# Mutations in a minibinder against a PPOX class F420-dependent oxidoreductase

A surface rich in arginines and loops poses a mixed chemical problem: a binder must compete with water for charged side chains and exposed backbone while also fitting the nonpolar patches between them. The target here, a PPOX class F420-dependent oxidoreductase from a Chloroflexota bacterium, presented such a site to a 93-residue minibinder. All complexes were modeled, and all binding outcomes were predicted from those models rather than measured.

Target sequence: MAVRIGEQLQAFAAEKIPAILGTVRRDGSAQMNPVWFEYDDGYFWINGGPQRGWLRHIRRDPKQRVTLLLIDPKSMWRWAQIQGRVVDVTEEGAWEHIDRLSRRYLGQEYMRRPGDKRLKVKIEPLRVTGGDNRVPWD

Starting binder: RSAFQIEYERAKARYEAQGVDVDAGVLFEVGVDADGNAVFEFIPYNTPLTEAQREHIARQKEADVQELMDRGVSEADALLYAANDYGDQYEED

Folding the sequences together gives this model.
């Protein structure tokens, strides 16, 4: 069952910070990648090409828990770790989605490459840890 | 389809005709030919990159950063975009 995301964490997620996505390799080790994300309508959304290692991990084991780590780049005491599950991976709307992320982070439409394919990834949050200077998110 | 996308699809077909599973790697642009057409090299997933392949990837990252800056993106933001690295597509699943 999805966890509720309170107003303070929603505001933090709305700041222009990258997430660090954690996925699990075949041998059980963690892989960490910086990703663009957004929070919308109770879900965290990320985007990638099907060739990306982290997306291959998700598609190979769609039941794995993934992790998004949000860290304020100006303070190591302000962070959120979101454990979630992927509930959808789709091409539908994926180009509009990556353009929206690119505008959020770069102020520009996404710079497309030959052969690019985009997948929009919907993450249901299951657990939130961390806080703002030791005050938990809520 | 752009002319660039057409050349990508032609390269894909050429590698497929040679028995290459193109879904097991990436077709990566490495230059242009004498007619100005994009030239692609196939780089398989899950194999160590050669020094030349690493150099190609590094040059593409540098070019991406410079193009974003030319469009008015800050250096900090352009470098952050480059941190969203192609490297994991070559790593073991």

Each round mutated the best design so far, called the template, and was judged against it. Residues belong to the binder unless identified as the target's.

## Round 1: Asp77→Tyr + Asp88→Tyr

Asp77→Tyr + Asp88→Tyr, both in helix 3, decreased predicted affinity and was discarded. Asp77 had formed a salt bridge with target Lys16. Asp88 had paired with target Arg52 and hydrogen-bonded to target Gln31 and the backbone of target Gly53 and Trp54. The variant could not be placed reliably, so the tyrosines' contacts and their separate effects remained unknown.

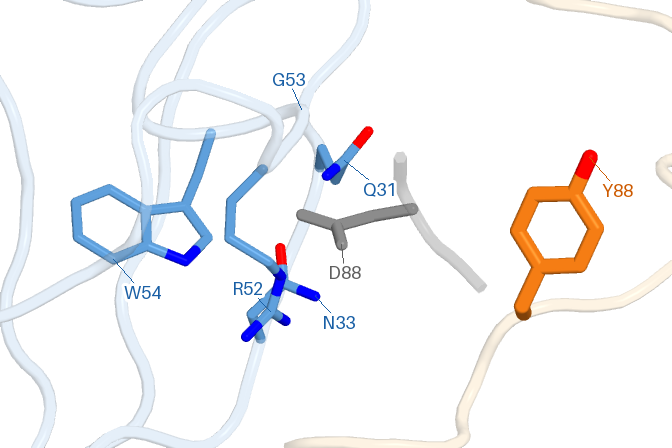
Asp88→Tyr laid onto the template's pose, with the old side chain gray, the new one orange, and target Gln31, Asn33, Arg52, Gly53 and Trp54 blue. Here and below, any dashes link polar atoms that lie close in one sampled model; the discussion ignores those that don't recur across predictions.

## Round 2: Glu67→Phe + Asp88→Arg

Predicted affinity was essentially unchanged by Glu67→Phe + Asp88→Arg, and the template stayed. In helix 2, Phe67 lay against target Met111 as glutamate had. Arg88 gave up the aspartate's polar network and only grazed target Arg52. A new salt bridge between Asp93 and target Arg60 may have compensated, but the contacts did not fully explain why charge reversal was tolerated.

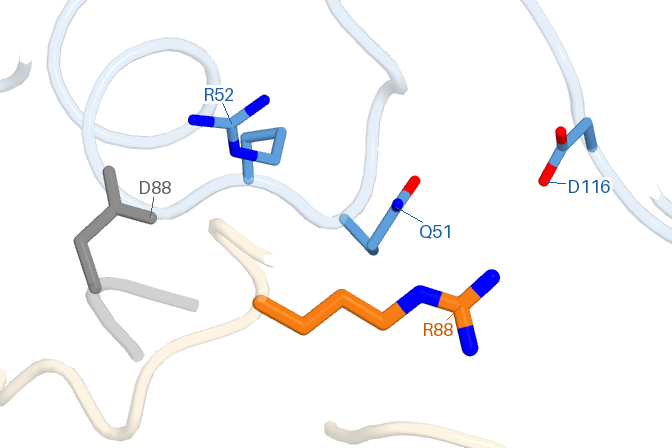
Asp88→Arg with target Gln51, Arg52 and Asp116, the old binder laid onto the new pose.

## Round 3: Asn46→Tyr

The loop mutation Asn46→Tyr was computed to be neutral and was not kept. The ring rested against target Arg56, which asparagine had scarcely reached. Elsewhere, gains at target Pro34 and Trp36 may have been offset by losses that included the salt bridge from Glu91 to target Arg25.

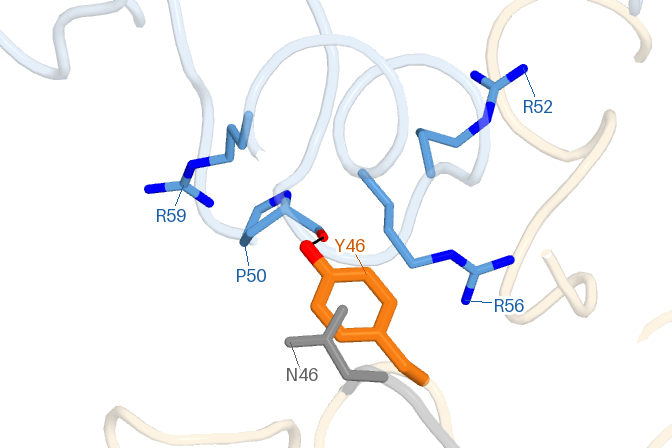
Asn46→Tyr with target Pro50, Arg52, Arg56 and Arg59, the old binder superposed on the new pose.

## Round 4: Gln89→Leu

Gln89→Leu greatly increased predicted affinity and entered the template. In the loop after helix 3, glutamine had hydrogen-bonded to target Gln51 and, through its backbone, to target Arg56. Leucine lost those bonds but packed against target Gln51 and Arg52, while Asn84 gained a bond to the backbone of target Trp36. Covering the aliphatic parts of polar side chains was plausibly worth more than hydrogen bonds for which water competes.

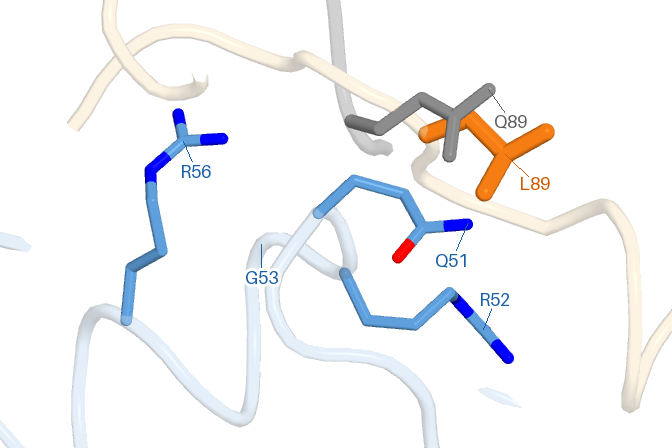
Gln89→Leu with target Gln51, Arg52, Gly53 and Arg56.

## Round 5: Leu27→Val

Leu27→Val left predicted affinity about the same, and the template was retained. Neither side chain at this strand 1 position made a lasting contact with the target, consistent with the lack of effect.

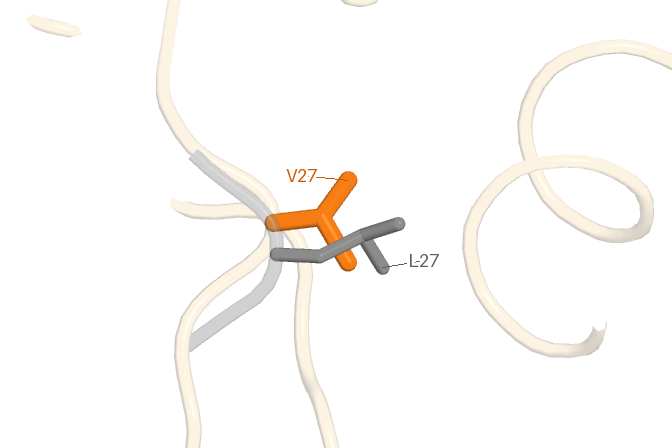
Leu27→Val, with no target residue near enough to be drawn.

## Round 6: Tyr86→Phe

Tyr86→Phe was computed to be unfavorable and was dropped. The helix 3 tyrosine had hydrogen-bonded to target Arg113, whereas phenylalanine, lacking the hydroxyl, had no stable partner on the target. Neighboring Asp85 also lost its salt bridge to that arginine, suggesting that the hydroxyl had supported a local polar network.

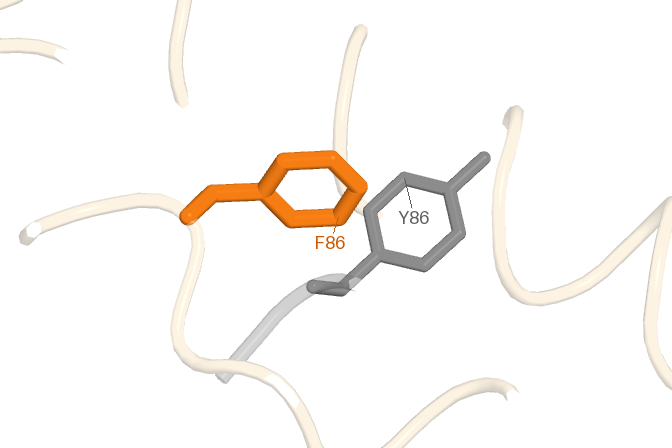
Tyr86→Phe, the old binder laid onto the new pose, with no target residue close enough to show.

## Round 7: Leu89→Gly + Tyr90→Phe

Predicted affinity decreased with Leu89→Gly + Tyr90→Phe, so the template stood. Glycine restored the backbone bond to target Arg56 but surrendered leucine's packing against target Gln51 and Arg52. Phe90 still touched target Gln51, without the backbone-to-backbone bond Tyr90 had made. Lost packing at position 89 would fit round 4, although either loop mutation could have contributed.

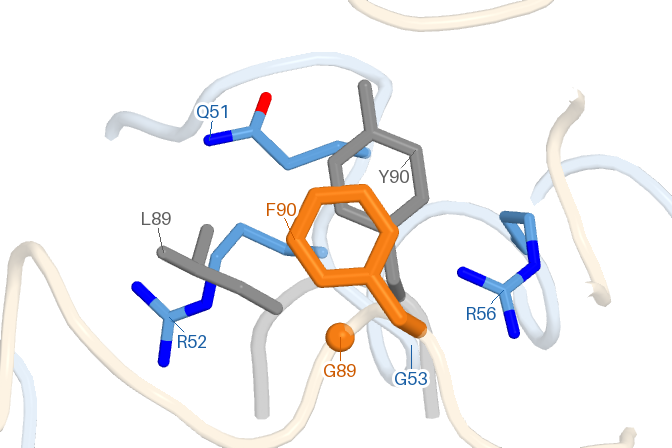
Leu89→Gly + Tyr90→Phe with target Gln51, Arg52, Gly53 and Arg56.

## Round 8: Val26→Gln + Asp85→Thr

Val26→Gln + Asp85→Thr was computed to be favorable, and both were carried forward. Val26 in strand 1 had only brushed target Gln51; the longer, polar glutamine hydrogen-bonded to it and lay against target Gly115. In helix 3, Thr85 preserved a hydrogen bond to target Tyr110 while giving up salt bridges to target Arg113 and Arg118. Nearby, Leu80 and Tyr81 gained packing. The gains apparently outweighed the lost charge pairs, but neither mutation was tested alone.

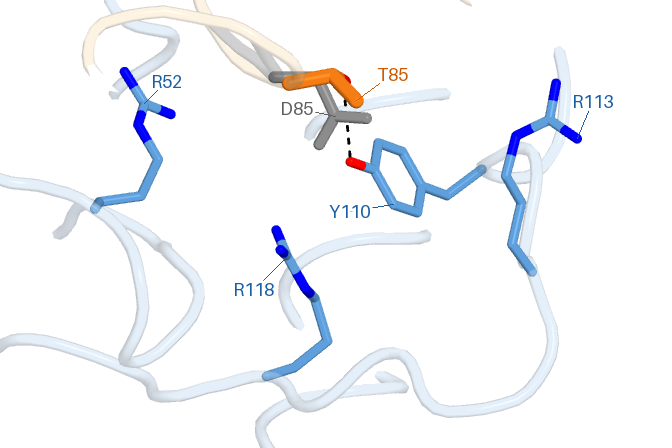
Asp85→Thr with target Arg52, Tyr110, Arg113 and Arg118.

## Round 9: Leu68→Ile

Leu68→Ile made no appreciable difference to predicted affinity and was not adopted. Both isomers reached from helix 2 to target Leu106 and Met111, a nonpolar patch that seemed indifferent to where the side chain branched.

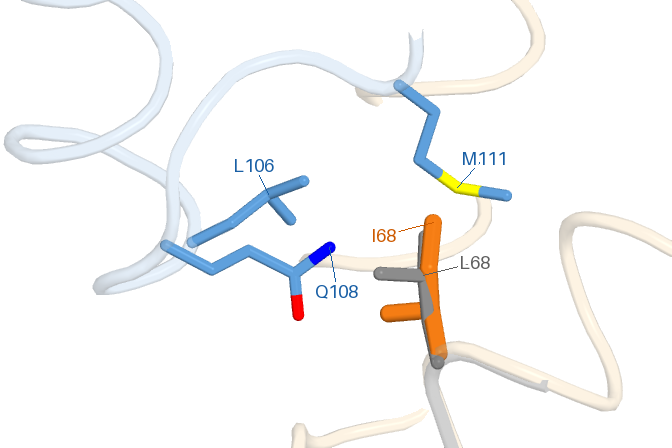
Leu68→Ile with target Leu106, Gln108 and Met111.

## Round 10: Asp23→Asn + Ala83→Gln

With Asp23→Asn + Ala83→Gln, predicted affinity held level and the template remained. Loop residue 23 stayed at the fringe of target Lys117. In helix 3, Gln83 reproduced alanine's contact with target Pro34 and its backbone bond to target Arg52, so the longer side chain appeared to add little.

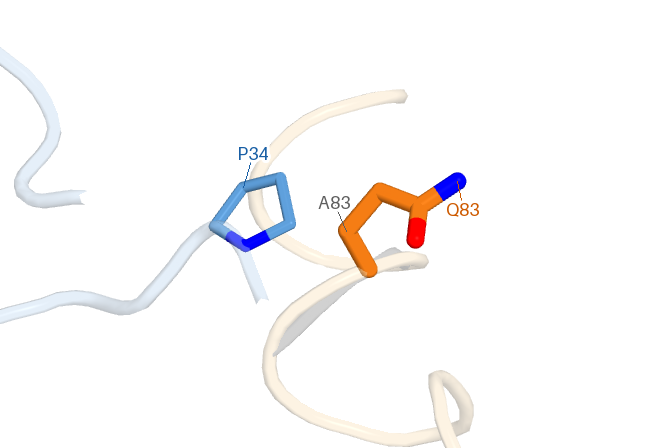
Ala83→Gln with target Pro34.

## Round 11: Leu27→Val + Gln60→Leu

Leu27→Val + Gln60→Leu increased predicted affinity, giving a new template. Leu60 in helix 2 settled against target Arg113, which glutamine had hardly contacted, while Val27 remained marginal. Glu29 gained a salt bridge to the same arginine, and Phe40 met target Pro114. Since Leu27→Val alone had been neutral, albeit on an earlier template, Leu60 was the likelier contributor.

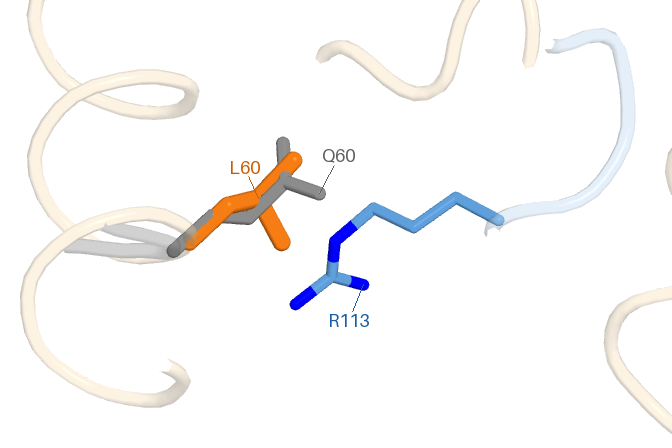
Gln60→Leu with target Arg113.

## Round 12: Asp64→Trp

Asp64→Trp decreased predicted affinity and was rejected. The helix 2 aspartate had touched target Met111 and formed a salt bridge with target Arg113. Tryptophan lay against that arginine, but Glu29 and Leu60 lost their contacts with it. Although Glu67 picked up a salt bridge there, the bulky ring probably disrupted a better arrangement.

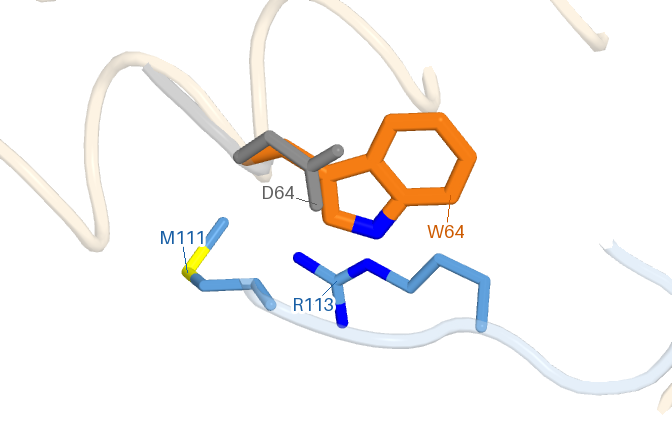
Asp64→Trp with target Met111 and Arg113.

## Round 13: Phe4→Ala

Predicted affinity increased with Phe4→Ala, which joined the template. The helix 1 phenylalanine had packed against target Pro114. Alanine scarcely reached that proline, and Gln5 took up the contact, while Gln26 lost its bond to target Gln51. Relief of crowding was possible, but the contacts offered no clear explanation.

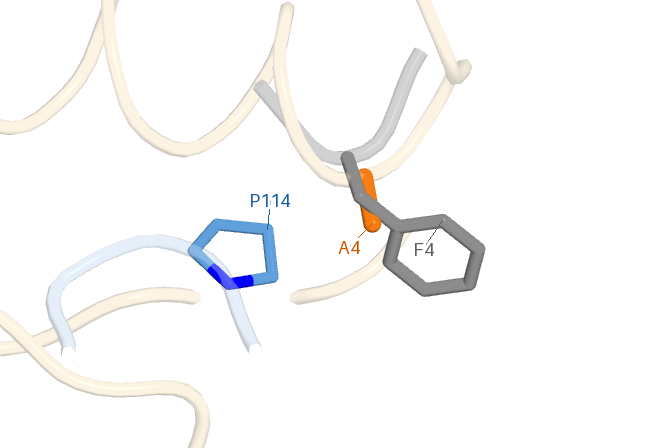
Phe4→Ala with target Pro114.

## Round 14: Asn46→Leu + Asn84→Glu

Asn46→Leu + Asn84→Glu was computed to be roughly neutral and was set aside. Leu46 lost asparagine's hydrogen bond to target Arg56. Glu84 in helix 3 maintained the bonds to target Trp36 and Arg52 and added a salt bridge to target Arg118. The loss and gain may have canceled.

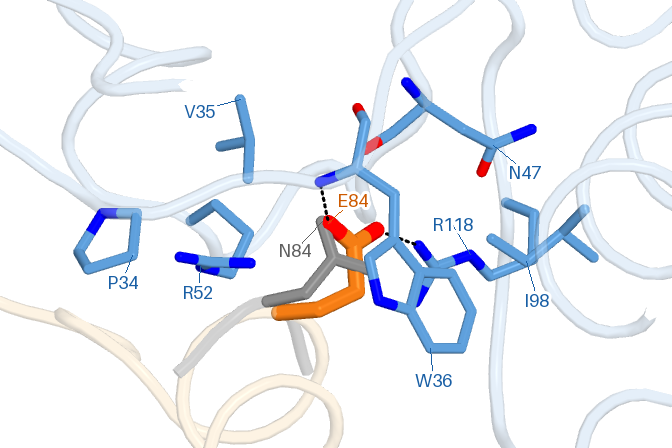
Asn84→Glu with target residues including Val35, Trp36, Arg52 and Arg118.

## Round 15: Glu67→Pro + Tyr81→Ile

Glu67→Pro + Tyr81→Ile sharply decreased predicted affinity, and neither was kept. Both positions lost contact with target Met111, although Ile81 still met target Trp36, Leu106 and Tyr110. The salt bridge from Asp77 to target Lys16 also disappeared. Proline, which lacks a backbone amide hydrogen, may have distorted helix 2, and isoleucine may have underfilled the ring's space; the effects could not be separated.

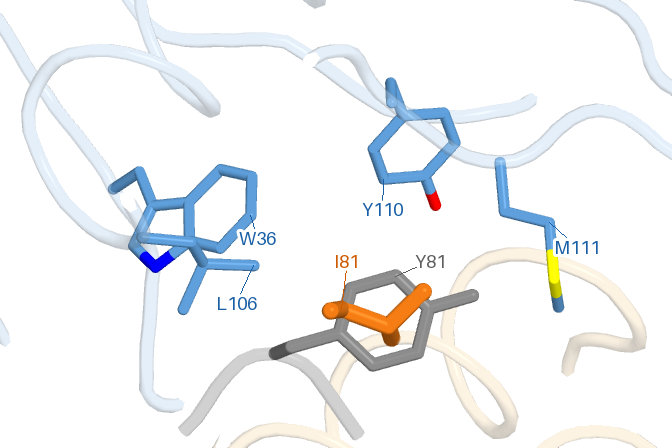
Tyr81→Ile with target Trp36, Leu106, Tyr110 and Met111.

## Round 16: Phe28→Tyr

Phe28→Tyr hardly altered predicted affinity, leaving the template in place. The strand 1 ring loosened its contact with target Arg113, and Glu29 lost its salt bridge there. A restored bond between Gln26 and target Gln51 perhaps made up the difference.

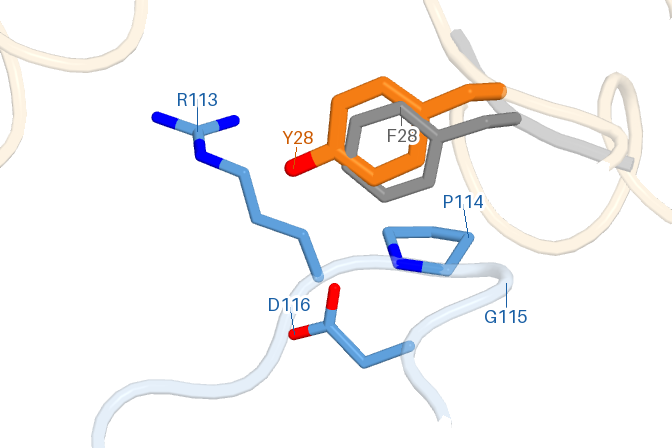
Phe28→Tyr with target Arg113, Pro114, Gly115 and Asp116.

## Round 17: Tyr86→Gln + Asp88→Val

The pair Tyr86→Gln + Asp88→Val was computed to be unfavorable and was discarded. Tyr86 had only skimmed the target in this template, and Gln86 touched target Asp116. Val88 rested against target Gln51, abandoning aspartate's salt bridge to target Arg52 and hydrogen bonds to target Asn33, Gly53 and Trp54. That loss may have contributed, but Arg88 had been tolerated in round 2, so it was not a sufficient explanation.

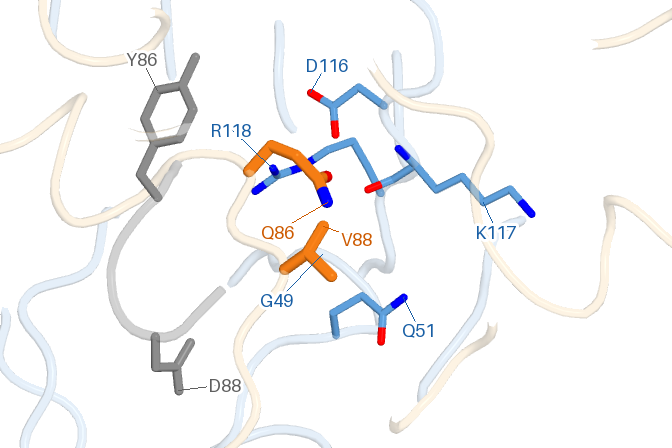
Tyr86→Gln + Asp88→Val with target Gly49, Gln51, Asp116, Lys117 and Arg118, the old binder overlaid on the new pose.

## Round 18: Phe28→Leu + Asn46→Asp

Predicted affinity stayed about level with Phe28→Leu + Asn46→Asp, which was not retained. Leu28 no longer reached target Arg113, and Asp46 only grazed target Arg56 despite their opposite charges. Either the old contacts mattered little, or gains such as a salt bridge between Asp23 and target Lys117 compensated.

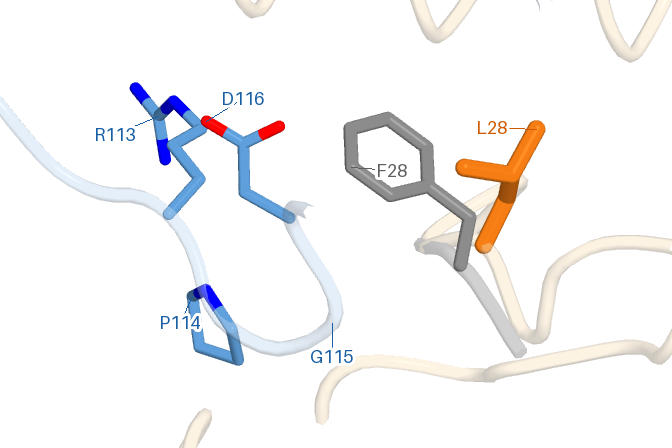
Phe28→Leu with target Arg113, Pro114, Gly115 and Asp116.

## Round 19: Tyr8→Glu + Phe40→Gln

Tyr8→Glu + Phe40→Gln was computed to be strongly unfavorable, and the template stood. Tyr8 in helix 1 had covered target Pro114 and Gly115, and Phe40 in strand 2 had met the same proline. Their polar replacements made only glancing contacts. Aromatic rings pack well against proline, so losing them probably weakened this contact and perhaps the binder's own fold, though neither mutation was isolated.

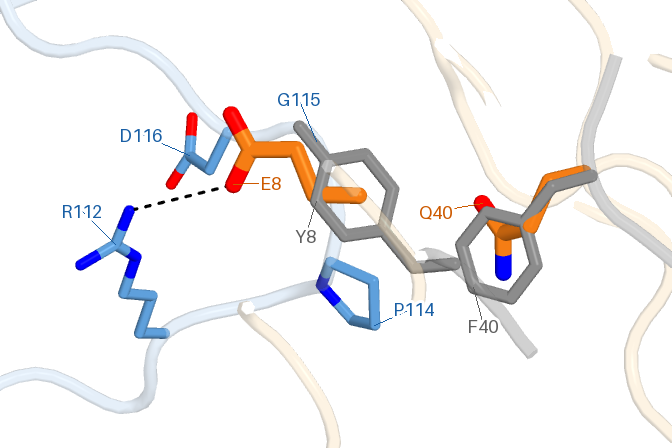
Tyr8→Glu + Phe40→Gln with target Arg112, Pro114, Gly115 and Asp116.

## The resulting design and the site's preferences

The best design carried Phe4→Ala + Val26→Gln + Leu27→Val + Gln60→Leu + Asp85→Thr + Gln89→Leu. Its predicted affinity was far above that of the start, and its interface was modeled with confidence.

Final binder: RSAAQIEYERAKARYEAQGVDVDAGQVFEVGVDADGNAVFEFIPYNTPLTEAQREHIARLKEADVQELMDRGVSEADALLYAANTYGDLYEED

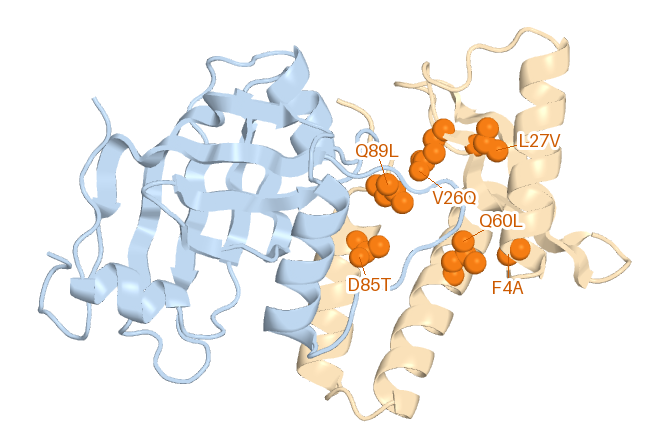
The whole final complex, with the target pale blue, the binder pale orange, and side chains that differ from the start as orange spheres.

The predictions favored nonpolar packing against the target's long polar side chains: most clearly Leu89 against target Gln51 and Arg52, and probably Leu60 against target Arg113. They also favored keeping the aromatic pair Tyr8 and Phe40 at target Pro114, with a small residue at position 4. Helix 3 carried much of the modeled interface, with Leu80 and the Tyr81 ring on the nonpolar surface around target Trp36, while Leu68, or equally isoleucine, covered target Leu106 and Met111.

Among polar residues, the predictions favored Asp64 beside target Arg113, Gln26 together with Thr85, and tyrosine over phenylalanine at position 86. Asp88, bonded to target Arg52 and the adjoining backbone, was a reasonable residue to keep but was not shown to be essential. Positions 23, 28, 46, 83 and 84 tolerated the mutations tried, and an added salt bridge did not guarantee a gain. The predictions argued against tryptophan at position 64 and, on the evidence of paired mutations, against proline in helix 2, glycine at position 89, and removal of the rings at positions 8, 40 and 81.